Biochemist: The target is a DUF3781 domain-containing protein from Cytophagales: MKTIEIIQKEQIRDLKFCKKEVLSDEMAIRRRNFDLMRAQALGNLLKSKVNITFETADEKAYQVNTTVWAVGTEFICLKSDIHIPINSIREVD

The starting binder is a nanobody, numbered sequentially along its chain: EVQLVESGGGVVQPGGSLRLSCVASRIISSNQFFAWYRQTPGNQRDWLATIRNGAIADYADSVKGRFTVSRDNAKNTVYLQMNSLRPEDTALYYCRDSTYDYWGQGTLVTVSS

Predicted complex (target, then binder):
């Protein structure tokens, strides 16, 4: 069981990511994509925050509670132009 | 694919103003958010400002109050109004499509007497 460190979104700028997909299950990847699209809609419509759990290149796990501004092809965009690679995201609540 | 072309850079005296433009090659929609960055030699690109659809904008503390980002969707253009310029604002300024992670080639701003 990995320990998840809770951080502020501004701390993400200093983190290093790799380009490898962190989920091994195709259904989990599809669920993540649906959850991200819902998070974007809730953020844009209601300014609602979600919990995003993600991994960095050193395989540490972090969680941030924030609004998803946009879901792009390879990255999500948060406030202050902070980006997280989609393939590094484990879960979106 | 989006191409971004910045313009409006130049040489200006301290205390002066410039307006940078960033023209996107495709229709700008509510799903495309844009940002301005700047870079000096040997350093990382610094985030300056982001604009969502409409007037919703966010700024780095170093430029808040001096820089204003805006957009004109009819012209597929994003602007950066820079006031009260200082020598430390000298940099190559980049426009970024934050949603899809496309970058322009940059426009140079030099602030010197």
């Amino acid at each position: 069981m990995k320990t998840i460190e809770i951080i502020q979104k501004e701390q993400i700028r200093d983190l290093k990511f790799c380009k490898k997909e962190v989920l091994s299950d195709e259904m989990a990847i599809r669920r993540r994509n649906f959850d991200l699209m819902r998070a974007q809609a809730l953020g844009n419509l209601l300014k609602s925050k979600v919990n995003i759990t993600f991994e960095t290149a050193d395989e540490k796990a972090y969680q941030v509670n924030t609004t998803v501004w946009a879901v792009g092809t390879e990255f999500i965009c948060l406030k202050s132009d902070i980006h997280i690679p989609i393939n590094s995201i484990r879960e979106v609540d | 694919e989006v191409q971004l072309v910045e313009s409006g850079g130049g040489v200006v005296q301290p205390g002066g103003s410039l307006r940078l433009s960033c023209v996107a090659s495709r229709i700008i929609s509510s799903n495309q958010f844009f940002a301005w960055y700047r870079q000096t030699p040997g350093n990382q690109r610094d985030w300056l400002a982001t604009i969502r659809n409409g007037a919703i904008a966010d700024y780095a503390d170093s430029v808040k109050g001096r820089f204003t980002v805006s957009r004109d969707n009819a012209k597929n253009t994003v602007y950066l109004q820079m006031n009260s310029l200082r020598p430390e604002d000298t940099a190559l300024y980049y426009c970024r499509d934050s949603t899809y992670d496309y970058w322009g080639q940059g426009t140079l701003v030099t602030v010197s007497s």

How does it sit?

Structural biologist: It lies mainly against the target's strands. Binder Phe33 rests on target Trp69 and Ala70, while binder Tyr37, Trp47, Arg96 and Ser98 gather around target Asp81. All structures and binding effects here are computed by a prediction model, not measured in a laboratory.

Biochemist: The first trial changes binder Asn31 to His, Asp58 to Gly and Thr99 to Trp. What happens?

Structural biologist: Asn31 has no steady contact, Asp58 touches target Lys79 and hydrogen-bonds to Ser80, and Thr99 grazes target Ala70 and Gly72. The variant ranks lower than the start. It has no reliable pose; losing Asp58's bonds may matter, but the replacements cannot be separated.

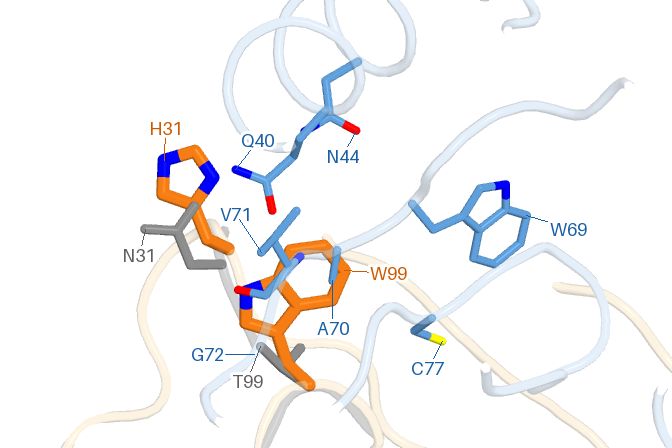
Thr99 to Trp and Asn31 to His, overlaid on the earlier pose near target Ala70 and Gly72, with old side chains gray, new ones orange and target residues blue. Each close-up shows one of several predicted models, with close polar atoms joined by dashes; only those that persist from model to model count as bonds in the text.

Biochemist: What about binder Arg52 to Tyr, in CDR2?

Structural biologist: Arg52 hydrogen-bonds to target Asn44 and leans on Trp69. Predicted binding is weaker. The variant's placement is uncertain, but a rigid ring may be unable to reproduce arginine's flexible polar reach.

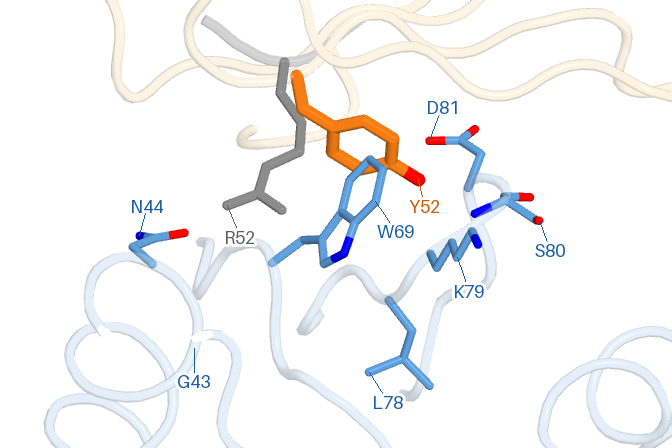
Arg52 to Tyr, overlaid on the earlier pose near target Asn44 and Trp69.

Biochemist: And binder Asp101 to Arg, in CDR3?

Structural biologist: Asp101 lies against target Phe75. This charge reversal ranks lower. No dependable pose emerges, though a long, positive side chain may fit poorly beside that ring.

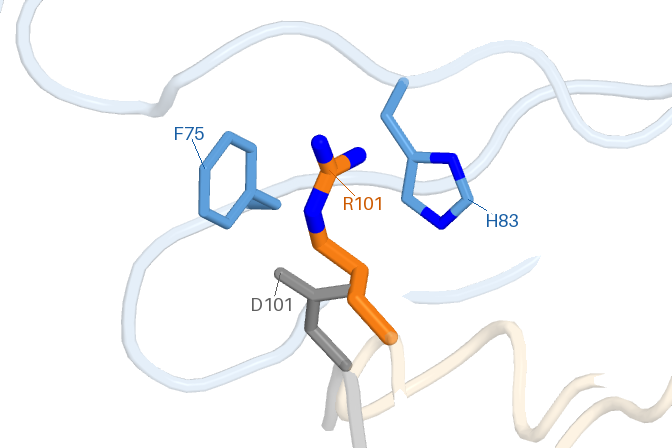
Asp101 to Arg, with target Phe75 and His83.

Biochemist: How does binder Ser98 to Glu fare?

Structural biologist: Ser98, in CDR3, hydrogen-bonds to target Asp81 and, through its backbone, to target His83. Predicted binding weakens. The pose is unresolved, but glutamate would plausibly bring extra bulk and a repelling charge up to Asp81.

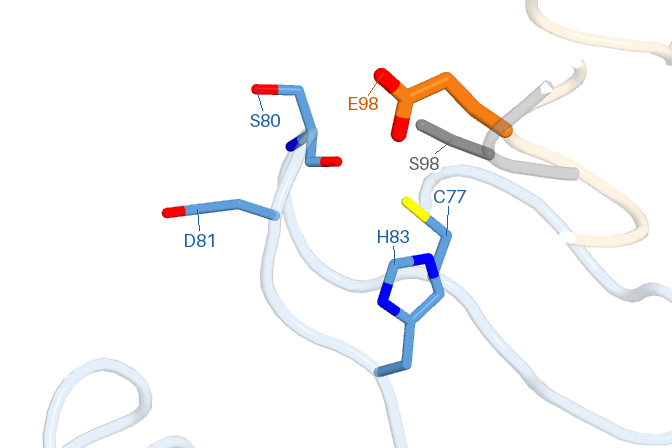
Ser98 to Glu, with target Asp81 and His83.

Biochemist: What follows from binder Arg96 to Asn?

Structural biologist: Arg96, in the same loop, forms a salt bridge with target Asp81 and touches His83. The replacement ranks lower, so the start remains the best design so far. There is no trustworthy pose, but short, neutral asparagine cannot keep a salt bridge, which is the likely cost.

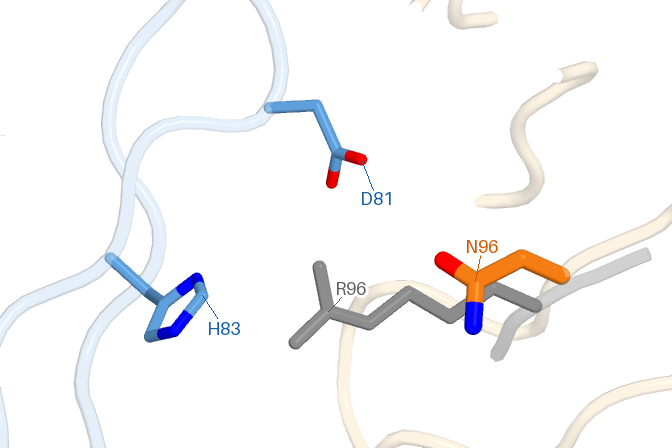
Arg96 to Asn, with target Asp81 and His83.

Biochemist: And binder Phe33 to Leu, in CDR1?

Structural biologist: Phe33 rests on target Trp69 and Ala70. With leucine the design ranks far higher and becomes the best design so far. Leu33 keeps those contacts and adds target Cys77, although binder Ala35 eases away from target Asp81. Its smaller, branched side chain probably fits this hydrophobic patch better than a flat ring.

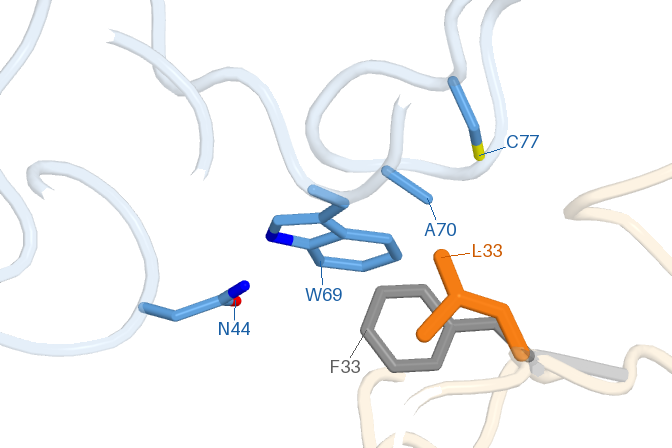
Phe33 to Leu, with target Trp69, Ala70 and Cys77.

Biochemist: Building on that, what do binder Asn31 to Thr, Thr50 to Asn and Ala57 to Thr do?

Structural biologist: Asn31 and Ala57 lack steady contacts, while Thr50, in CDR2, touches target Trp69 and hydrogen-bonds to Asp81. Predicted binding is stronger, and all three carry forward. Asn50 bonds to both the side chain and backbone of target Asp81, Thr57 brushes target Trp69, and Thr31 still has no steady partner. Binder Arg52 also gains packing against target Asn44, and binder Ile56 against Trp69. The amide of Asn50 may explain the gain, but no variant isolates it.

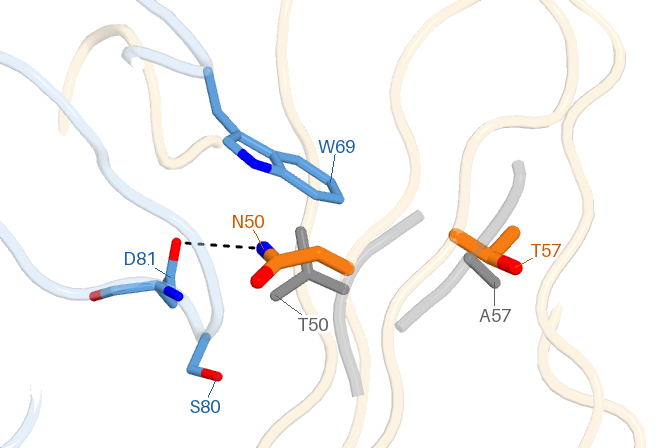
Thr50 to Asn and Ala57 to Thr, with target Trp69, Ser80 and Asp81.

Biochemist: What about binder Thr31 to Asn, Leu33 to Phe and Arg52 to Val?

Structural biologist: Thr31 has no regular contact, Leu33 covers target Trp69, Ala70 and Cys77, and Arg52 bonds to target Asn44. This ranks far lower than the best design so far. It cannot be placed reliably. Undoing the favorable leucine probably hurts, and valine has no polar group to offer Asn44.

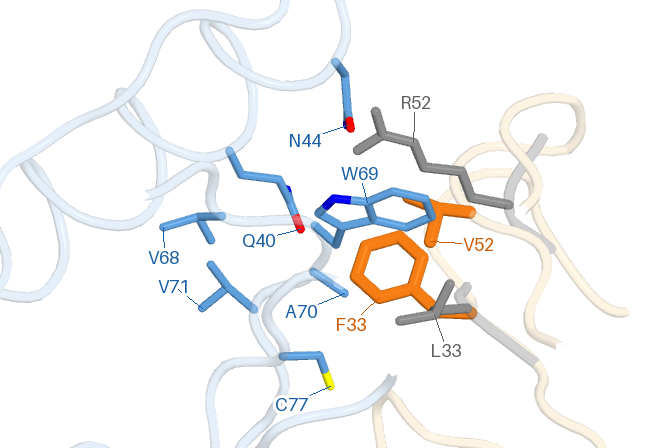
Leu33 to Phe and Arg52 to Val, overlaid on the earlier pose near target Asn44, Trp69 and Cys77.

Biochemist: Suppose the binder takes Leu33 to Ile and Arg52 to Phe?

Structural biologist: Leu33 sits on that same patch, and Arg52 holds target Asn44. Predicted binding is much weaker. Ile33 touches the same residues as leucine, while Phe52 lies against target Asn44 and Trp69 without a hydrogen bond. Binder Asn50 gains contact with Trp69, and binder Arg96 loses target His83. The missing bond is a plausible cause, though isoleucine's shape could also contribute.

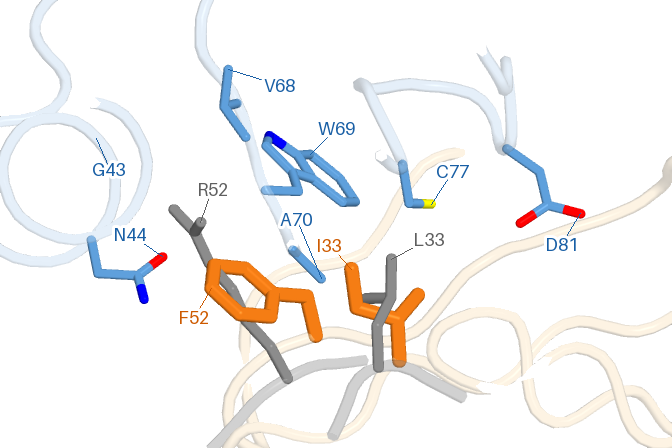
Leu33 to Ile and Arg52 to Phe, with target Asn44, Trp69, Ala70 and Cys77.

Biochemist: What does binder Tyr100 to Met do?

Structural biologist: Tyr100, in CDR3, covers Gly72 and Thr73 in a target loop. The variant ranks lower. Met100 only skims Thr73, and the reduced packing seems to outweigh a new bond from binder Arg52 to the backbone of target Trp69.

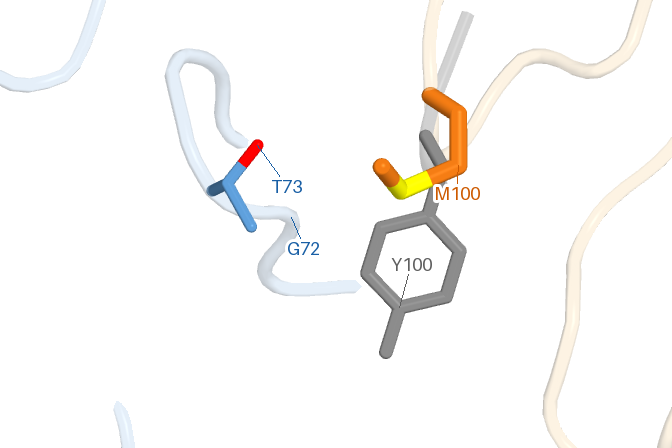
Tyr100 to Met, with target Gly72 and Thr73.

Biochemist: And binder Asn50 to Phe with Ser98 to Arg?

Structural biologist: Both existing residues hydrogen-bond to target Asp81, and Ser98's backbone also bonds to target His83. Far weaker binding is predicted. No convincing pose appears; these bulky replacements may crowd the polar network around Asp81, but their separate effects are unknown.

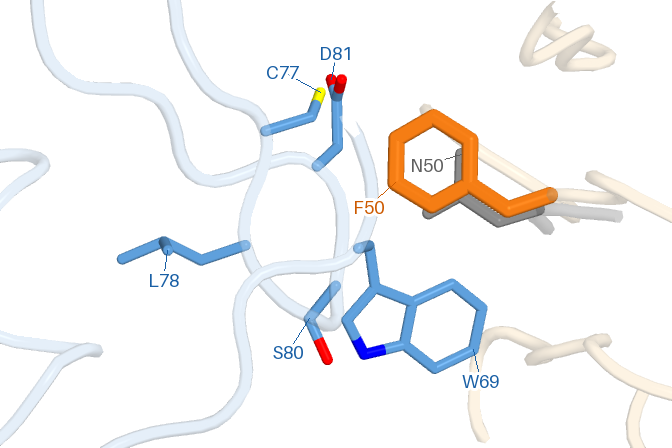
Asn50 to Phe, with target Trp69, Cys77 and Asp81.

Biochemist: How about binder Tyr100 to Met with Asp101 to Asn?

Structural biologist: Tyr100 lies on target Gly72 and Thr73, while Asp101 now only grazes target Phe75. The pair ranks higher, giving a new best design so far. Met100 settles against Thr73 and Asn101 against Phe75. Since Met100 alone ranks lower, Asn101 makes the difference in this setting. A compact, neutral amide may suit the aromatic surface better than charged aspartate or arginine.

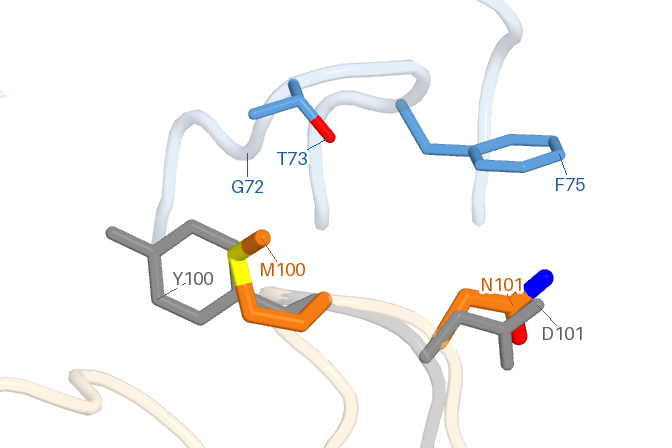
Tyr100 to Met and Asp101 to Asn, with target Gly72, Thr73 and Phe75.

Biochemist: From there, what of binder Leu33 to Phe, Arg52 to Leu and Met100 to Tyr?

Structural biologist: Leu33 meets target Trp69, Ala70 and Cys77; Arg52 engages target Asn44 and Trp69; Met100 touches target Thr73. The combination ranks far lower. Phe33 keeps the same partners and Tyr100 regains Gly72, but Leu52 retains only Trp69, and binder Arg96 loses target His83. Losing Asn44 and restoring the larger ring at position 33 may both contribute.

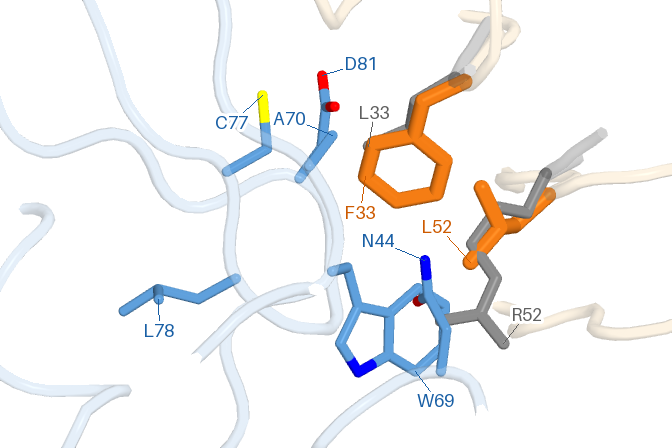
Leu33 to Phe and Arg52 to Leu, with target Asn44, Trp69, Ala70 and Cys77.

Biochemist: Another trial combines binder Leu33 to Trp, Ala35 to Arg and Met100 to Asn. How does it compare?

Structural biologist: Leu33 occupies the hydrophobic patch, Ala35 just reaches target Asp81, and Met100 rests on target Thr73. Predicted binding is far weaker. The pose is uncertain. Although arginine could in principle pair with Asp81, enlarging two nearby CDR1 residues may overfill the interface.

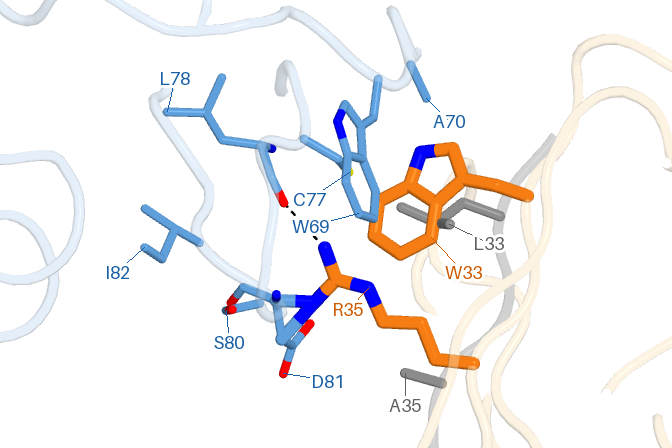
Leu33 to Trp and Ala35 to Arg, with target Trp69, Cys77 and Asp81.

Biochemist: What about binder Ser98 to Asn alone?

Structural biologist: Ser98 bonds to target Asp81 and His83. This ranks far lower. Asn98 loses those bonds and touches target Cys77 instead, while binder Asn50 loses its hold on Asp81. A new backbone bond between binder Thr99 and target Thr73 does not compensate. Even a modestly larger side chain appears to disrupt the network.

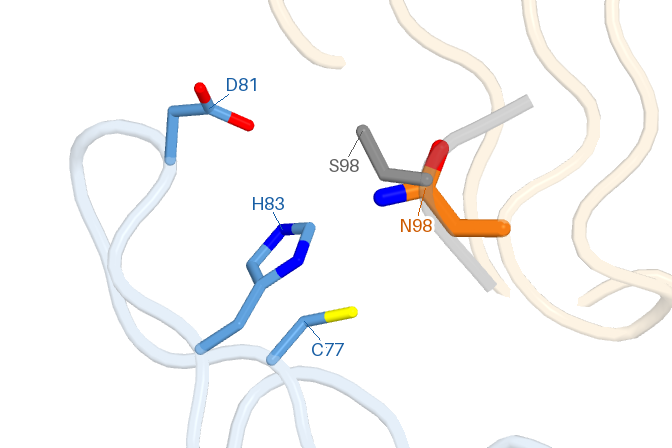
Ser98 to Asn, with target Cys77, Asp81 and His83.

Biochemist: And binder Asn50 to Tyr with Arg96 to Ser?

Structural biologist: Asn50 hydrogen-bonds to target Asp81, while Arg96 supplies the salt bridge and touches target His83. Predicted binding becomes much weaker. No reliable pose results, plausibly because Asp81 loses its charge partner while a large ring replaces a well-placed amide.

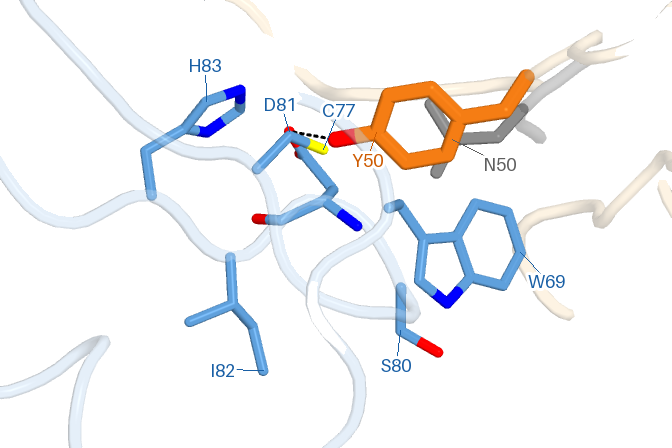
Asn50 to Tyr, with target Trp69, Asp81 and His83.

Biochemist: Which design is best overall?

Structural biologist: The one carrying Asn31 to Thr, Phe33 to Leu, Thr50 to Asn, Ala57 to Thr, Tyr100 to Met and Asp101 to Asn. It ranks far higher than the start, and its interface is confidently predicted. Its sequence is: EVQLVESGGGVVQPGGSLRLSCVASRIISSTQLFAWYRQTPGNQRDWLANIRNGAITDYADSVKGRFTVSRDNAKNTVYLQMNSLRPEDTALYYCRDSTMNYWGQGTLVTVSS

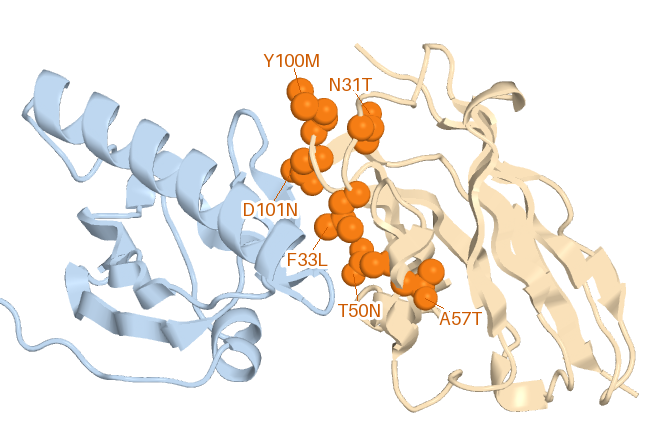
The whole final complex, with the target pale blue, the binder pale orange and side chains that differ from the start as orange spheres.

Biochemist: So what does this target want from a binder?

Structural biologist: The predictions favor a closely fitted polar network around target Asp81: a positive charge from binder Arg96, a small hydroxyl from Ser98 and an amide from Asn50. Binder framework residues Tyr37 and Trp47 also meet Asp81, though neither is varied.

On target Trp69, Ala70 and Cys77, they favor a medium-sized aliphatic side chain, binder Leu33. Around the edges, the best design keeps long, polar binder Arg52 for target Asn44 and acidic binder Asp58 for target Lys79 and Ser80. Neutral binder Asn101 suits target Phe75, with binder Met100 favored only alongside it.

They disfavor aromatic rings at binder position 33, losing arginine at 52 or 96, enlarging 98, and arginine at 101. Bulky residues at binder positions 35 and 50 also look unfavorable, although that evidence comes only from combined replacements.